# Nanobody variants against Fusobacterium thioredoxin

Target, thioredoxin from Fusobacterium: MSSLINLNEITFKEEVINNKGIVIVDFWAEWCGPCKVLAPILEEISEEGKVKIYKVNVDENPSLAGQFGIKSIPTMVVFENGIRVDQVVGLRPKEEIKEKLAAY

Starting nanobody, numbered sequentially along the chain: QVQLQESGGGLVQPGGSLRLSCAASGTDFSFNQFGWYRQAPGKERELVASIITELLPTYAESVEGRFTISRDNVKNTLYLQMNSLKPEDTAMYYCRDLNTGSWGQGTQVTVSS

Computed backbone of the complex, before any changes:
């Protein structure tokens, strides 16, 4: 059984900034109930093969979270070719996330 | 309308320092990503440094350790601190909003004895 990969500051650069496609980064924490609801939704979207999805634990990576202005979780940050194009606060239904991704 | 205005260029001796500024308006400065590019005579424009967040700067290999990119989200201003300047750094320097693709007008840096 696979799960989405957690990134740190070093792997964030390699996997997100140097990525040529569309990437979602899910900022989360173990104590966050809504984050646990979002995770399987993101796993389903990832399995469809159109985007790469990674996670960043905010307790383990407070500097990354602070740099993107993460004030509440879950927050998804969307990158296109290493450029941040969207930042979505809060739990969202799968179809809403997919609709946003179709715009890119 | 995105407007990017560079300043701070000039004539400097080898080993000297300059600080470039890029004042931005008409853009989402705190959200957008920015970079500095340069174009030497007879060469193509090249990326010198870019910045997503304060911890995620990227530098061209030729300037790493000598140049520092930074941003001030209160003043909507991007900076490039250039130390230990060399004649090879002589170029027109441009600010770019990487999200919109917009360019500034450029500021000339000349390093010569």
């Amino acid at each position: 059984m696979s799960s989405l990969i957690n990134l740190n500051e070093i792997t964030f650069k390699e996997e997100v900034i140097n990525n040529k496609g569309i990437v979602i980064v899910d900022f989360w924490a173990e104590w966050c109930g809504p984050c646990k609801v979002l995770a399987p939704i993101l796993e389903e979207i990832s399995e469809e093969g159109k985007v790469k999805i990674y996670k960043v634990n905010v307790d383990e990576n407070p500097s990354l979270a602070g740099q993107f202005g993460i004030k509440s979780i879950p927050t998804m940050v969307v990158f296109e070719n290493g450029i941040r194009v969207d930042q979505v606060v809060g739990l969202r239904p799968k179809e809403e996330i997919k609709e946003k991704l179709a715009a890119y | 309308q995105v407007q990017l205005q560079e300043s701070g260029g000039g004539l400097v001796q080898p080993g000297g320092s300059l600080r470039l500024s890029c004042a931005a308006s008409g853009t989402d400065f705190s959200f957008n990503q920015f970079g500095w590019y340069r174009q030497a005579p007879g060469k193509e424009r090249e990326l010198v440094a870019s910045i997503i967040t304060e911890l995620l700067p990227t530098y061209a290999e030729s300037v790493e350790g000598r140049f520092t990119i930074s941003r001030d989200n209160v003043k909507n201003t991007l900076y490039l601190q250039m130390n230990s300047l060399k004649p090879e750094d002589t170029a027109m320097y441009y600010c770019r909003d990487l999200n919109t693709g917009s360019w500034g007008q450029g500021t000339q840096v000349t390093v010569s004895s």

All structures and effects on binding described here are computed, not measured.

## 1. T53R

T53R weakens the modelled interaction relative to the starting design, the initial reference. In CDR2, Thr53 hydrogen-bonds to target Gln67 and packs against both Gln67 and Phe68. The arginine variant cannot be placed with confidence, perhaps because a long, charged side chain suits this partly aromatic site poorly.

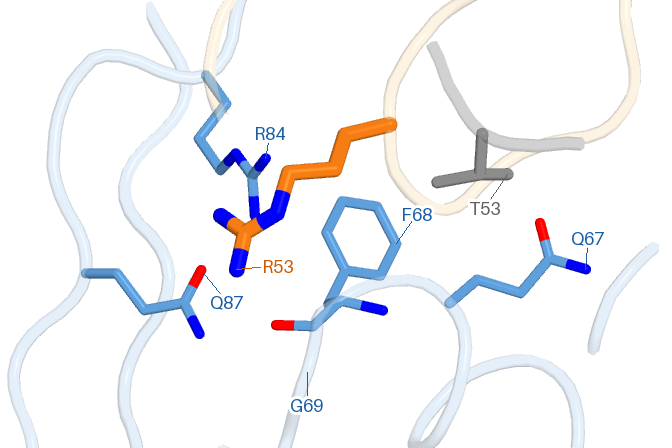
T53R laid onto the earlier design's pose, with the old side chain gray, the new one orange and target residues, including Gln67, Phe68 and Arg84, blue. Only one of the repeated predictions is pictured each time, with dashes for its possible hydrogen bonds; the text counts only contacts that most of the models share.

## 2. Q33V

Q33V is predicted to be harmful. In CDR1 of the reference, Gln33 touches target Ile83 and hydrogen-bonds to the backbone of Gly82 and Arg84. Valine is shorter and has no polar group to make these bonds, which may explain why no reliable binding mode emerges.

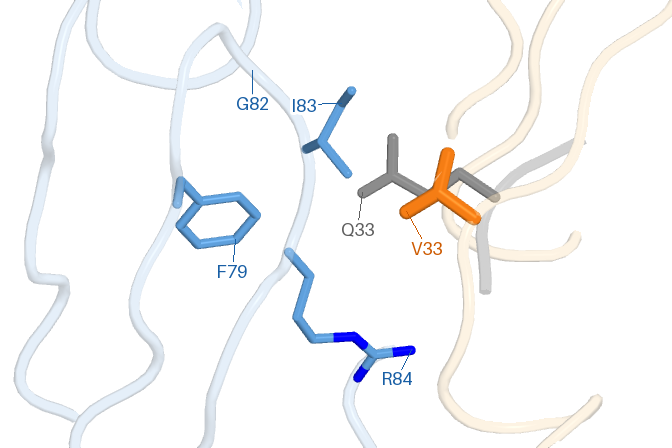
Q33V with target Phe79, Gly82, Ile83 and Arg84.

## 3. N99K

With N99K, the modelled interaction gets weaker, and the reference is kept. Asn99, in CDR3, hydrogen-bonds to the backbone of target Arg84, whereas the lysine variant's position is uncertain. Lysine probably overshoots this short-range bond and brings a positive charge near the target's arginine.

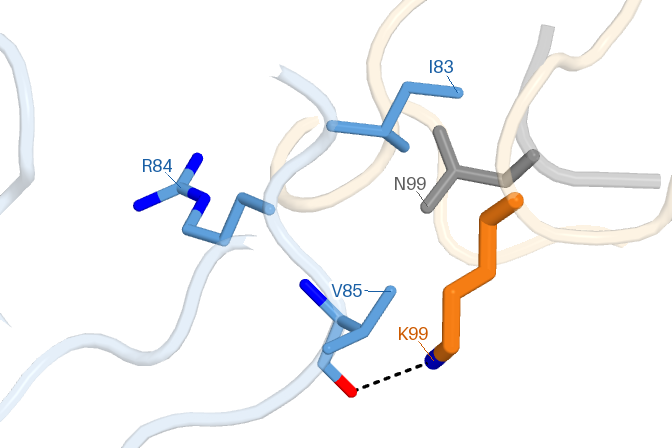
N99K with target Ile83, Arg84 and Val85.

## 4. I52L

I52L strengthens the modelled interaction and gives a new reference. In CDR2, Ile52 lies against target Ile17 and Phe68; Leu52 keeps Phe68 and exchanges Ile17 for Phe79. The two side chains are equally large, so the gain likely comes from shape, with leucine's more distant branch point fitting the aromatic rings better.

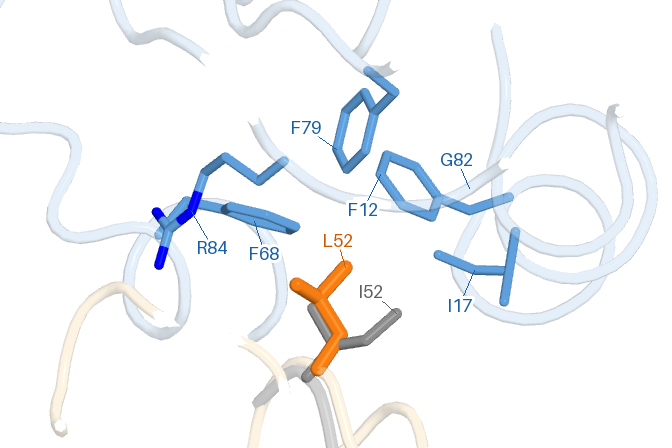
I52L with target residues including Ile17, Phe68 and Phe79.

## 5. T58D

T58D is predicted to be harmful and is not retained. Thr58, in CDR2, only grazes target Lys13 and Ile17, while Asp58 forms a salt bridge with Lys13. Elsewhere, the backbone hydrogen bond between binder Ser30 and target Arg84 disappears. The new charge pair may not repay that loss and the cost of stripping water from the charges.

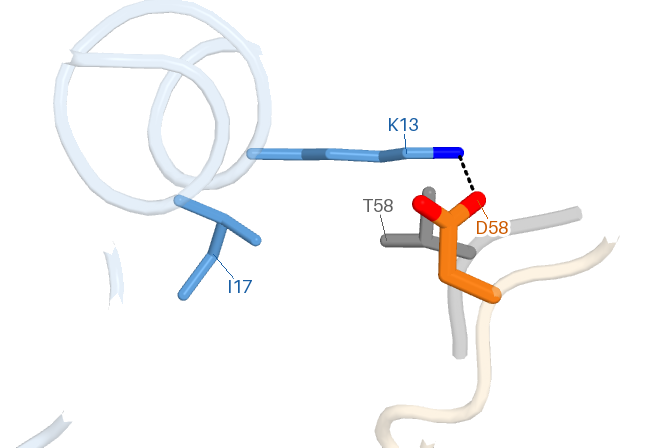
T58D with target Lys13 and Ile17.

## 6. L55D

L55D makes the modelled interaction much weaker. Leu55, in CDR2, rests on Ser63 and Gln67 of a target helix, and the aspartate variant has no dependable pose. A plausible cause is the exchange of a nonpolar packing surface for a short acid, close to the target's own acidic Glu9.

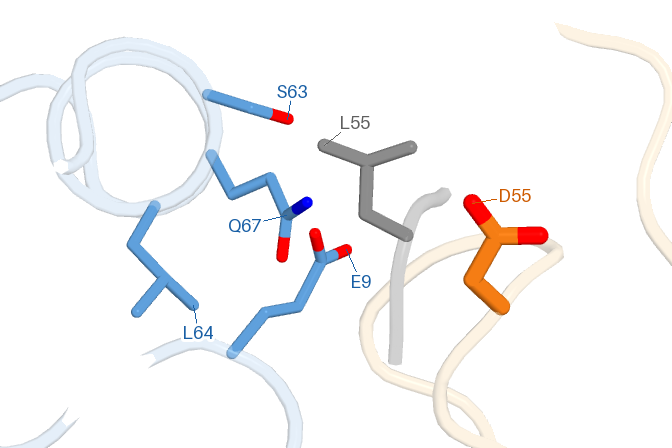
L55D with target Glu9, Ser63, Leu64 and Gln67.

## 7. F31D

F31D is predicted to be very harmful. Phe31, in CDR1, covers the target strand residues Arg84, Val85 and Asp86, and its backbone hydrogen-bonds to Arg84. No trustworthy complex is obtained with aspartate, which lacks the ring's broad surface and may be repelled by target Asp86.

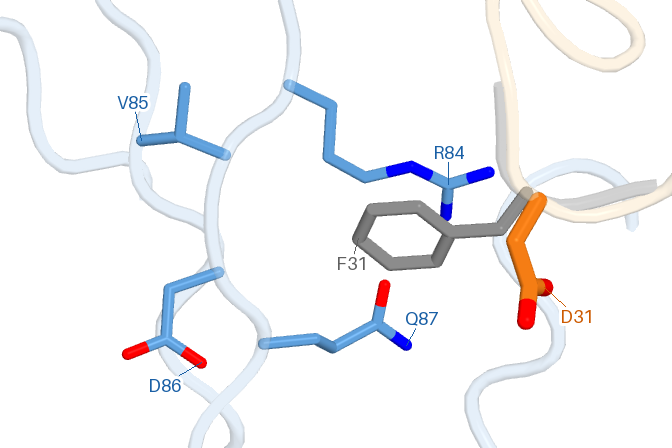
F31D laid onto the earlier design's pose, with target Arg84, Val85, Asp86 and Gln87.

## 8. T53I/T58D/L98E

T53I/T58D/L98E makes the modelled interaction stronger, and all three mutations enter the reference. Ile53 gives up threonine's hydrogen bond to target Gln67 but still packs on Gln67 and Phe68. Asp58 lies against target Lys13 and forms a salt bridge with it. In CDR3, Glu98 merely brushes target Ile83, as Leu98 does. Binder Leu55 also gains contact with target Leu64.

A more hydrophobic residue beside target Phe68 is a plausible benefit, but the variant does not separate the contributions.

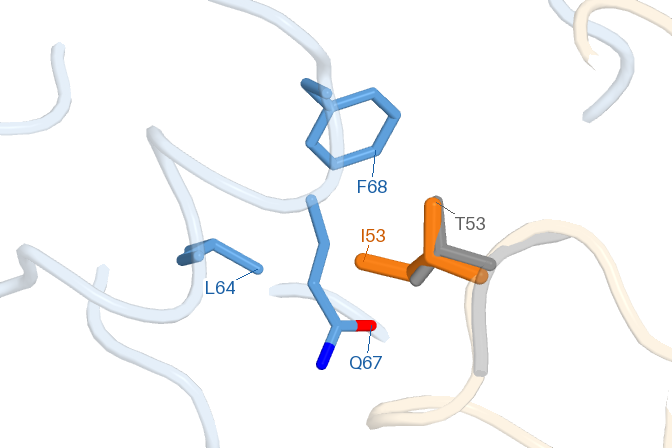
T53I with target Leu64, Gln67 and Phe68.

## 9. E54I/L55I/P57F

The modelled interaction weakens with E54I/L55I/P57F, so the reference stands. Binder positions 54 and 55 keep their backbone hydrogen bonds to target Gln67. Ile55 retains leucine's packing on target Glu9, Leu64 and Gln67 but loses Ser63. Phe57 makes a backbone hydrogen bond to target Lys13, which Pro57 only skims here. Poorer coverage of the helix may contribute, although any of these CDR2 mutations could be responsible.

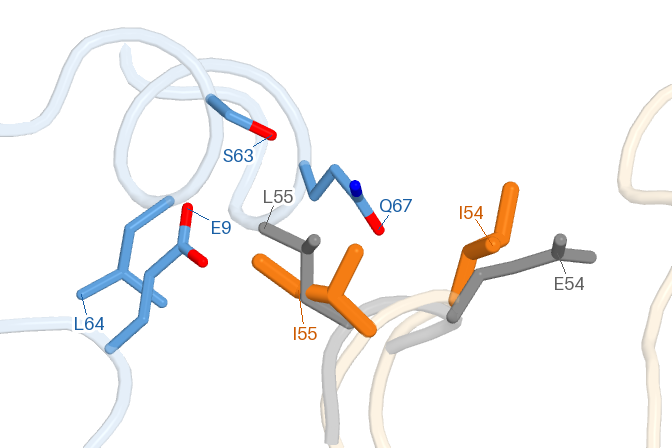
L55I and E54I with target Glu9, Ser63, Leu64 and Gln67.

## 10. D58T

The reversion D58T is predicted to be helpful and is carried forward. Asp58's packing and salt bridge with target Lys13 give way to marginal contacts of Thr58 with Lys13 and Ile17. Threonine thus outperforms aspartate in two backgrounds, suggesting that this peripheral charge pair costs more than it returns. The gain in variant 8 therefore probably comes from T53I, L98E or both.

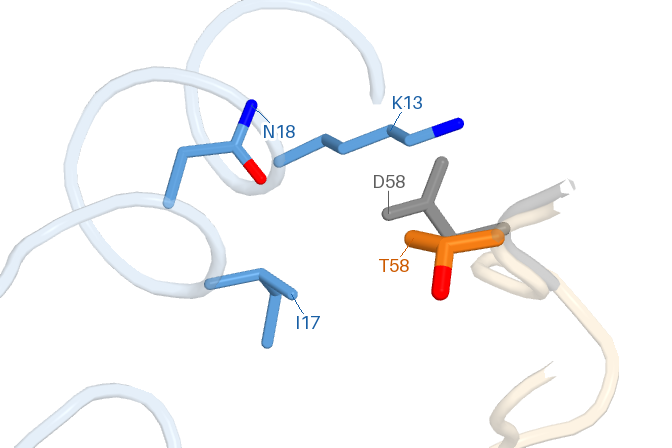
D58T with target Lys13, Ile17 and Asn18.

## 11. P57T

With P57T, the modelled interaction gets stronger, and this variant becomes the reference. Both Pro57, in the preceding reference, and Thr57 hydrogen-bond to target Lys13 through their backbone. The gains lie nearby: binder Leu52 picks up target Phe79, and binder Leu56 picks up target Lys13 and Ile17. Removing proline's ring may let CDR2 settle more closely onto the surface.

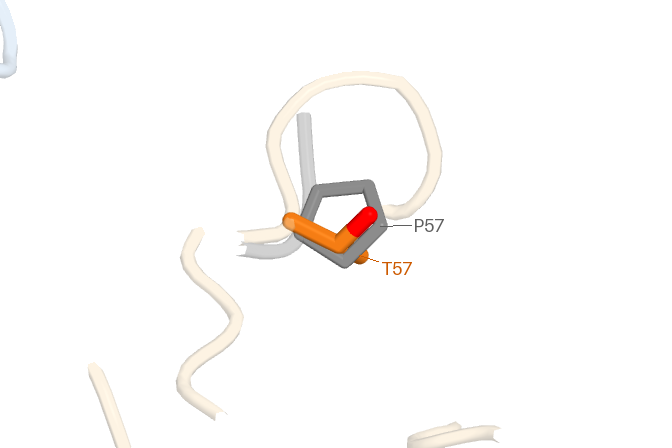
P57T, with no target residue close enough to be drawn.

## 12. F31K

F31K sharply weakens the modelled interaction. Phe31 spans target Arg84 to Asp86 in the reference, but the lysine variant cannot be positioned reliably. Since both charges fare badly here, loss of the ring's packing is a likelier common cause than repulsion from any one target residue.

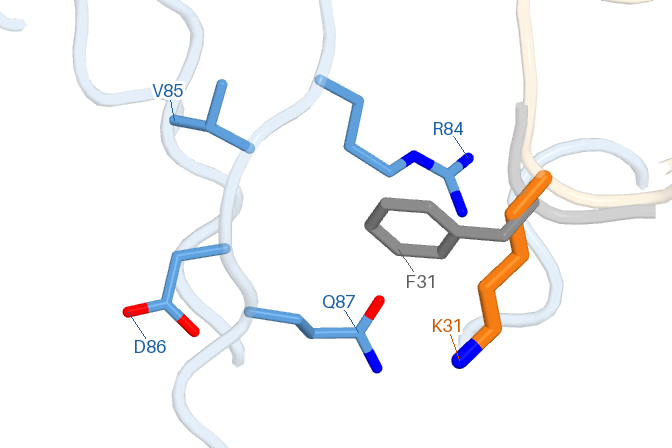
F31K with target Arg84, Val85, Asp86 and Gln87.

## 13. L55M

L55M is predicted to be harmless but brings no clear gain, so the reference keeps leucine. Met55 reproduces the packing on target Glu9, Ser63, Leu64 and Gln67, along with the backbone hydrogen bond to Gln67. The site appears to accept another nonpolar side chain of similar reach.

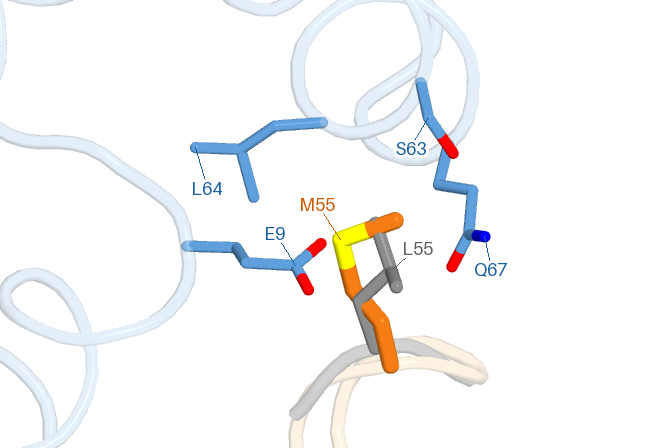
L55M with target Glu9, Ser63, Leu64 and Gln67.

## 14. L52F/T57G/T58A

L52F/T57G/T58A is predicted to be very harmful. In the reference, Leu52 sits against target Phe68, Phe79 and Arg84, Thr57 bonds to target Lys13 through its backbone, and Thr58 lightly touches that lysine. The variant's pose is too uncertain to compare contacts. Phenylalanine may crowd the site and glycine may loosen the loop, but neither is tested alone.

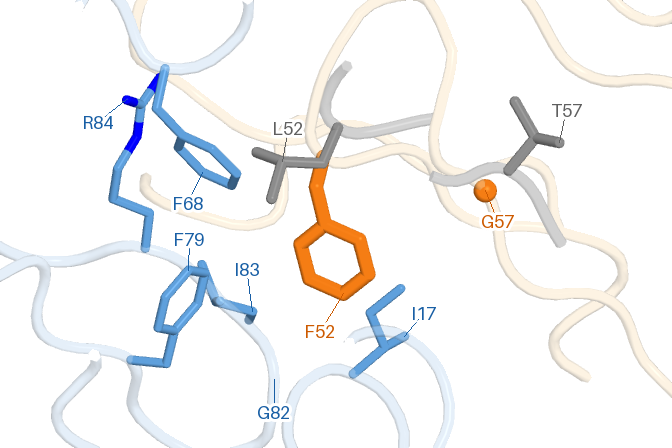
L52F and T57G with target residues including Phe68, Phe79 and Arg84.

## 15. F31Y/I53R/L55T

The modelled interaction becomes far weaker with F31Y/I53R/L55T, and no credible pose is found. The mutations alter binder residues that pack on the target strand (Phe31), on Gln67 and Phe68 (Ile53), and on Glu9 and the Ser63–Gln67 helix (Leu55). Each becomes more polar. Arg53 is also unfavorable alone in variant 1, but the other mutations may share the blame.

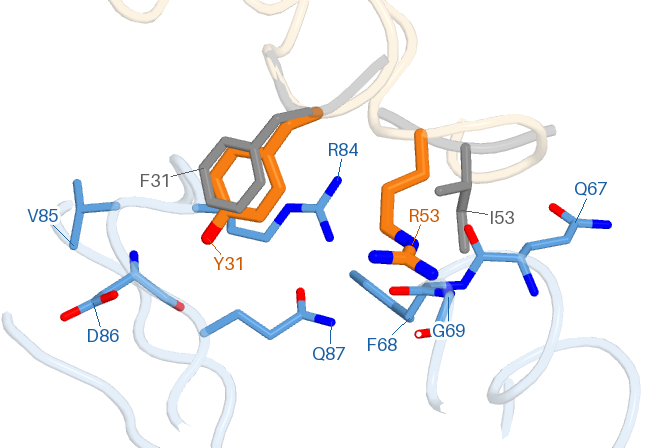
F31Y and I53R laid onto the earlier design's pose, with target residues including Gln67, Phe68, Arg84 and Asp86.

## 16. F31Y/I53L/E98L

F31Y/I53L/E98L greatly weakens the modelled interaction and is not adopted. Tyr31 keeps the backbone hydrogen bond to target Arg84 and adds a side-chain one, but no longer packs on Val85 or Asp86. Leu53 contacts target Gln67 and Phe68 as isoleucine does, and Leu98 packs on target Ile83, which Glu98 hardly reaches.

Elsewhere, binder Gln33 gains a hydrogen bond to the backbone of target Gly82, and binder Thr58 gains target Ile17. Binder Leu55 loses target Ser63 and Leu64, while Leu56 exchanges target Ile17 for Leu64. Reduced packing at positions 31 and 55 may matter, but these mixed changes do not clearly explain so large a drop.

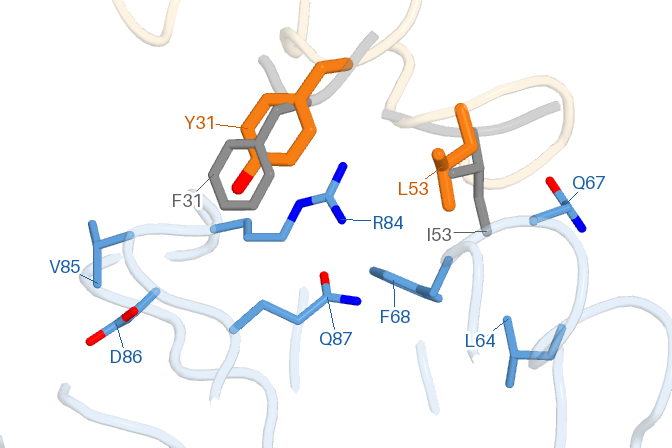
F31Y and I53L with target residues including Gln67, Phe68, Arg84, Val85 and Asp86.

## Final design and interface preferences

The best design is variant 11, carrying I52L/T53I/P57T/L98E. Its modelled interaction is much stronger than that of the starting nanobody, and its interface is predicted with confidence.

Final sequence: QVQLQESGGGLVQPGGSLRLSCAASGTDFSFNQFGWYRQAPGKERELVASILIELLTTYAESVEGRFTISRDNVKNTLYLQMNSLKPEDTAMYYCRDENTGSWGQGTQVTVSS

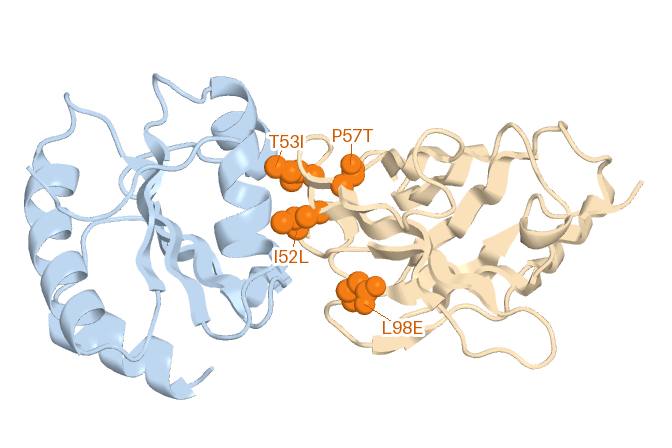
The final complex, with the target pale blue, the binder pale orange and side chains that differ from the start shown as orange spheres.

Along the target's Ile83–Asp86 strand, the predictions favor phenylalanine at binder position 31 and neutral amides at 33 and 99. Binder Asn99 hydrogen-bonds to the backbone of target Arg84, and both it and Gln33 pack on Ile83, although Gln33's initial hydrogen bonds are absent from the final model.

Around target Phe68 and the neighboring helices, they favor an aliphatic CDR2: leucine at 52, isoleucine at 53 (tested only in combination) and leucine or methionine at 55. Binder Leu56, never mutated, covers target Phe12, Lys13, Ile17 and Phe68. The loop's backbone supplies hydrogen bonds to target Gln67 and Lys13, and threonine is preferred over proline at 57 and over aspartate at 58. The contribution of binder Glu98 is unresolved.

The predictions disfavor charged replacements at binder positions 31, 53, 55 and 99, and valine at 33. They favor preserving close nonpolar packing over adding a salt bridge to target Lys13.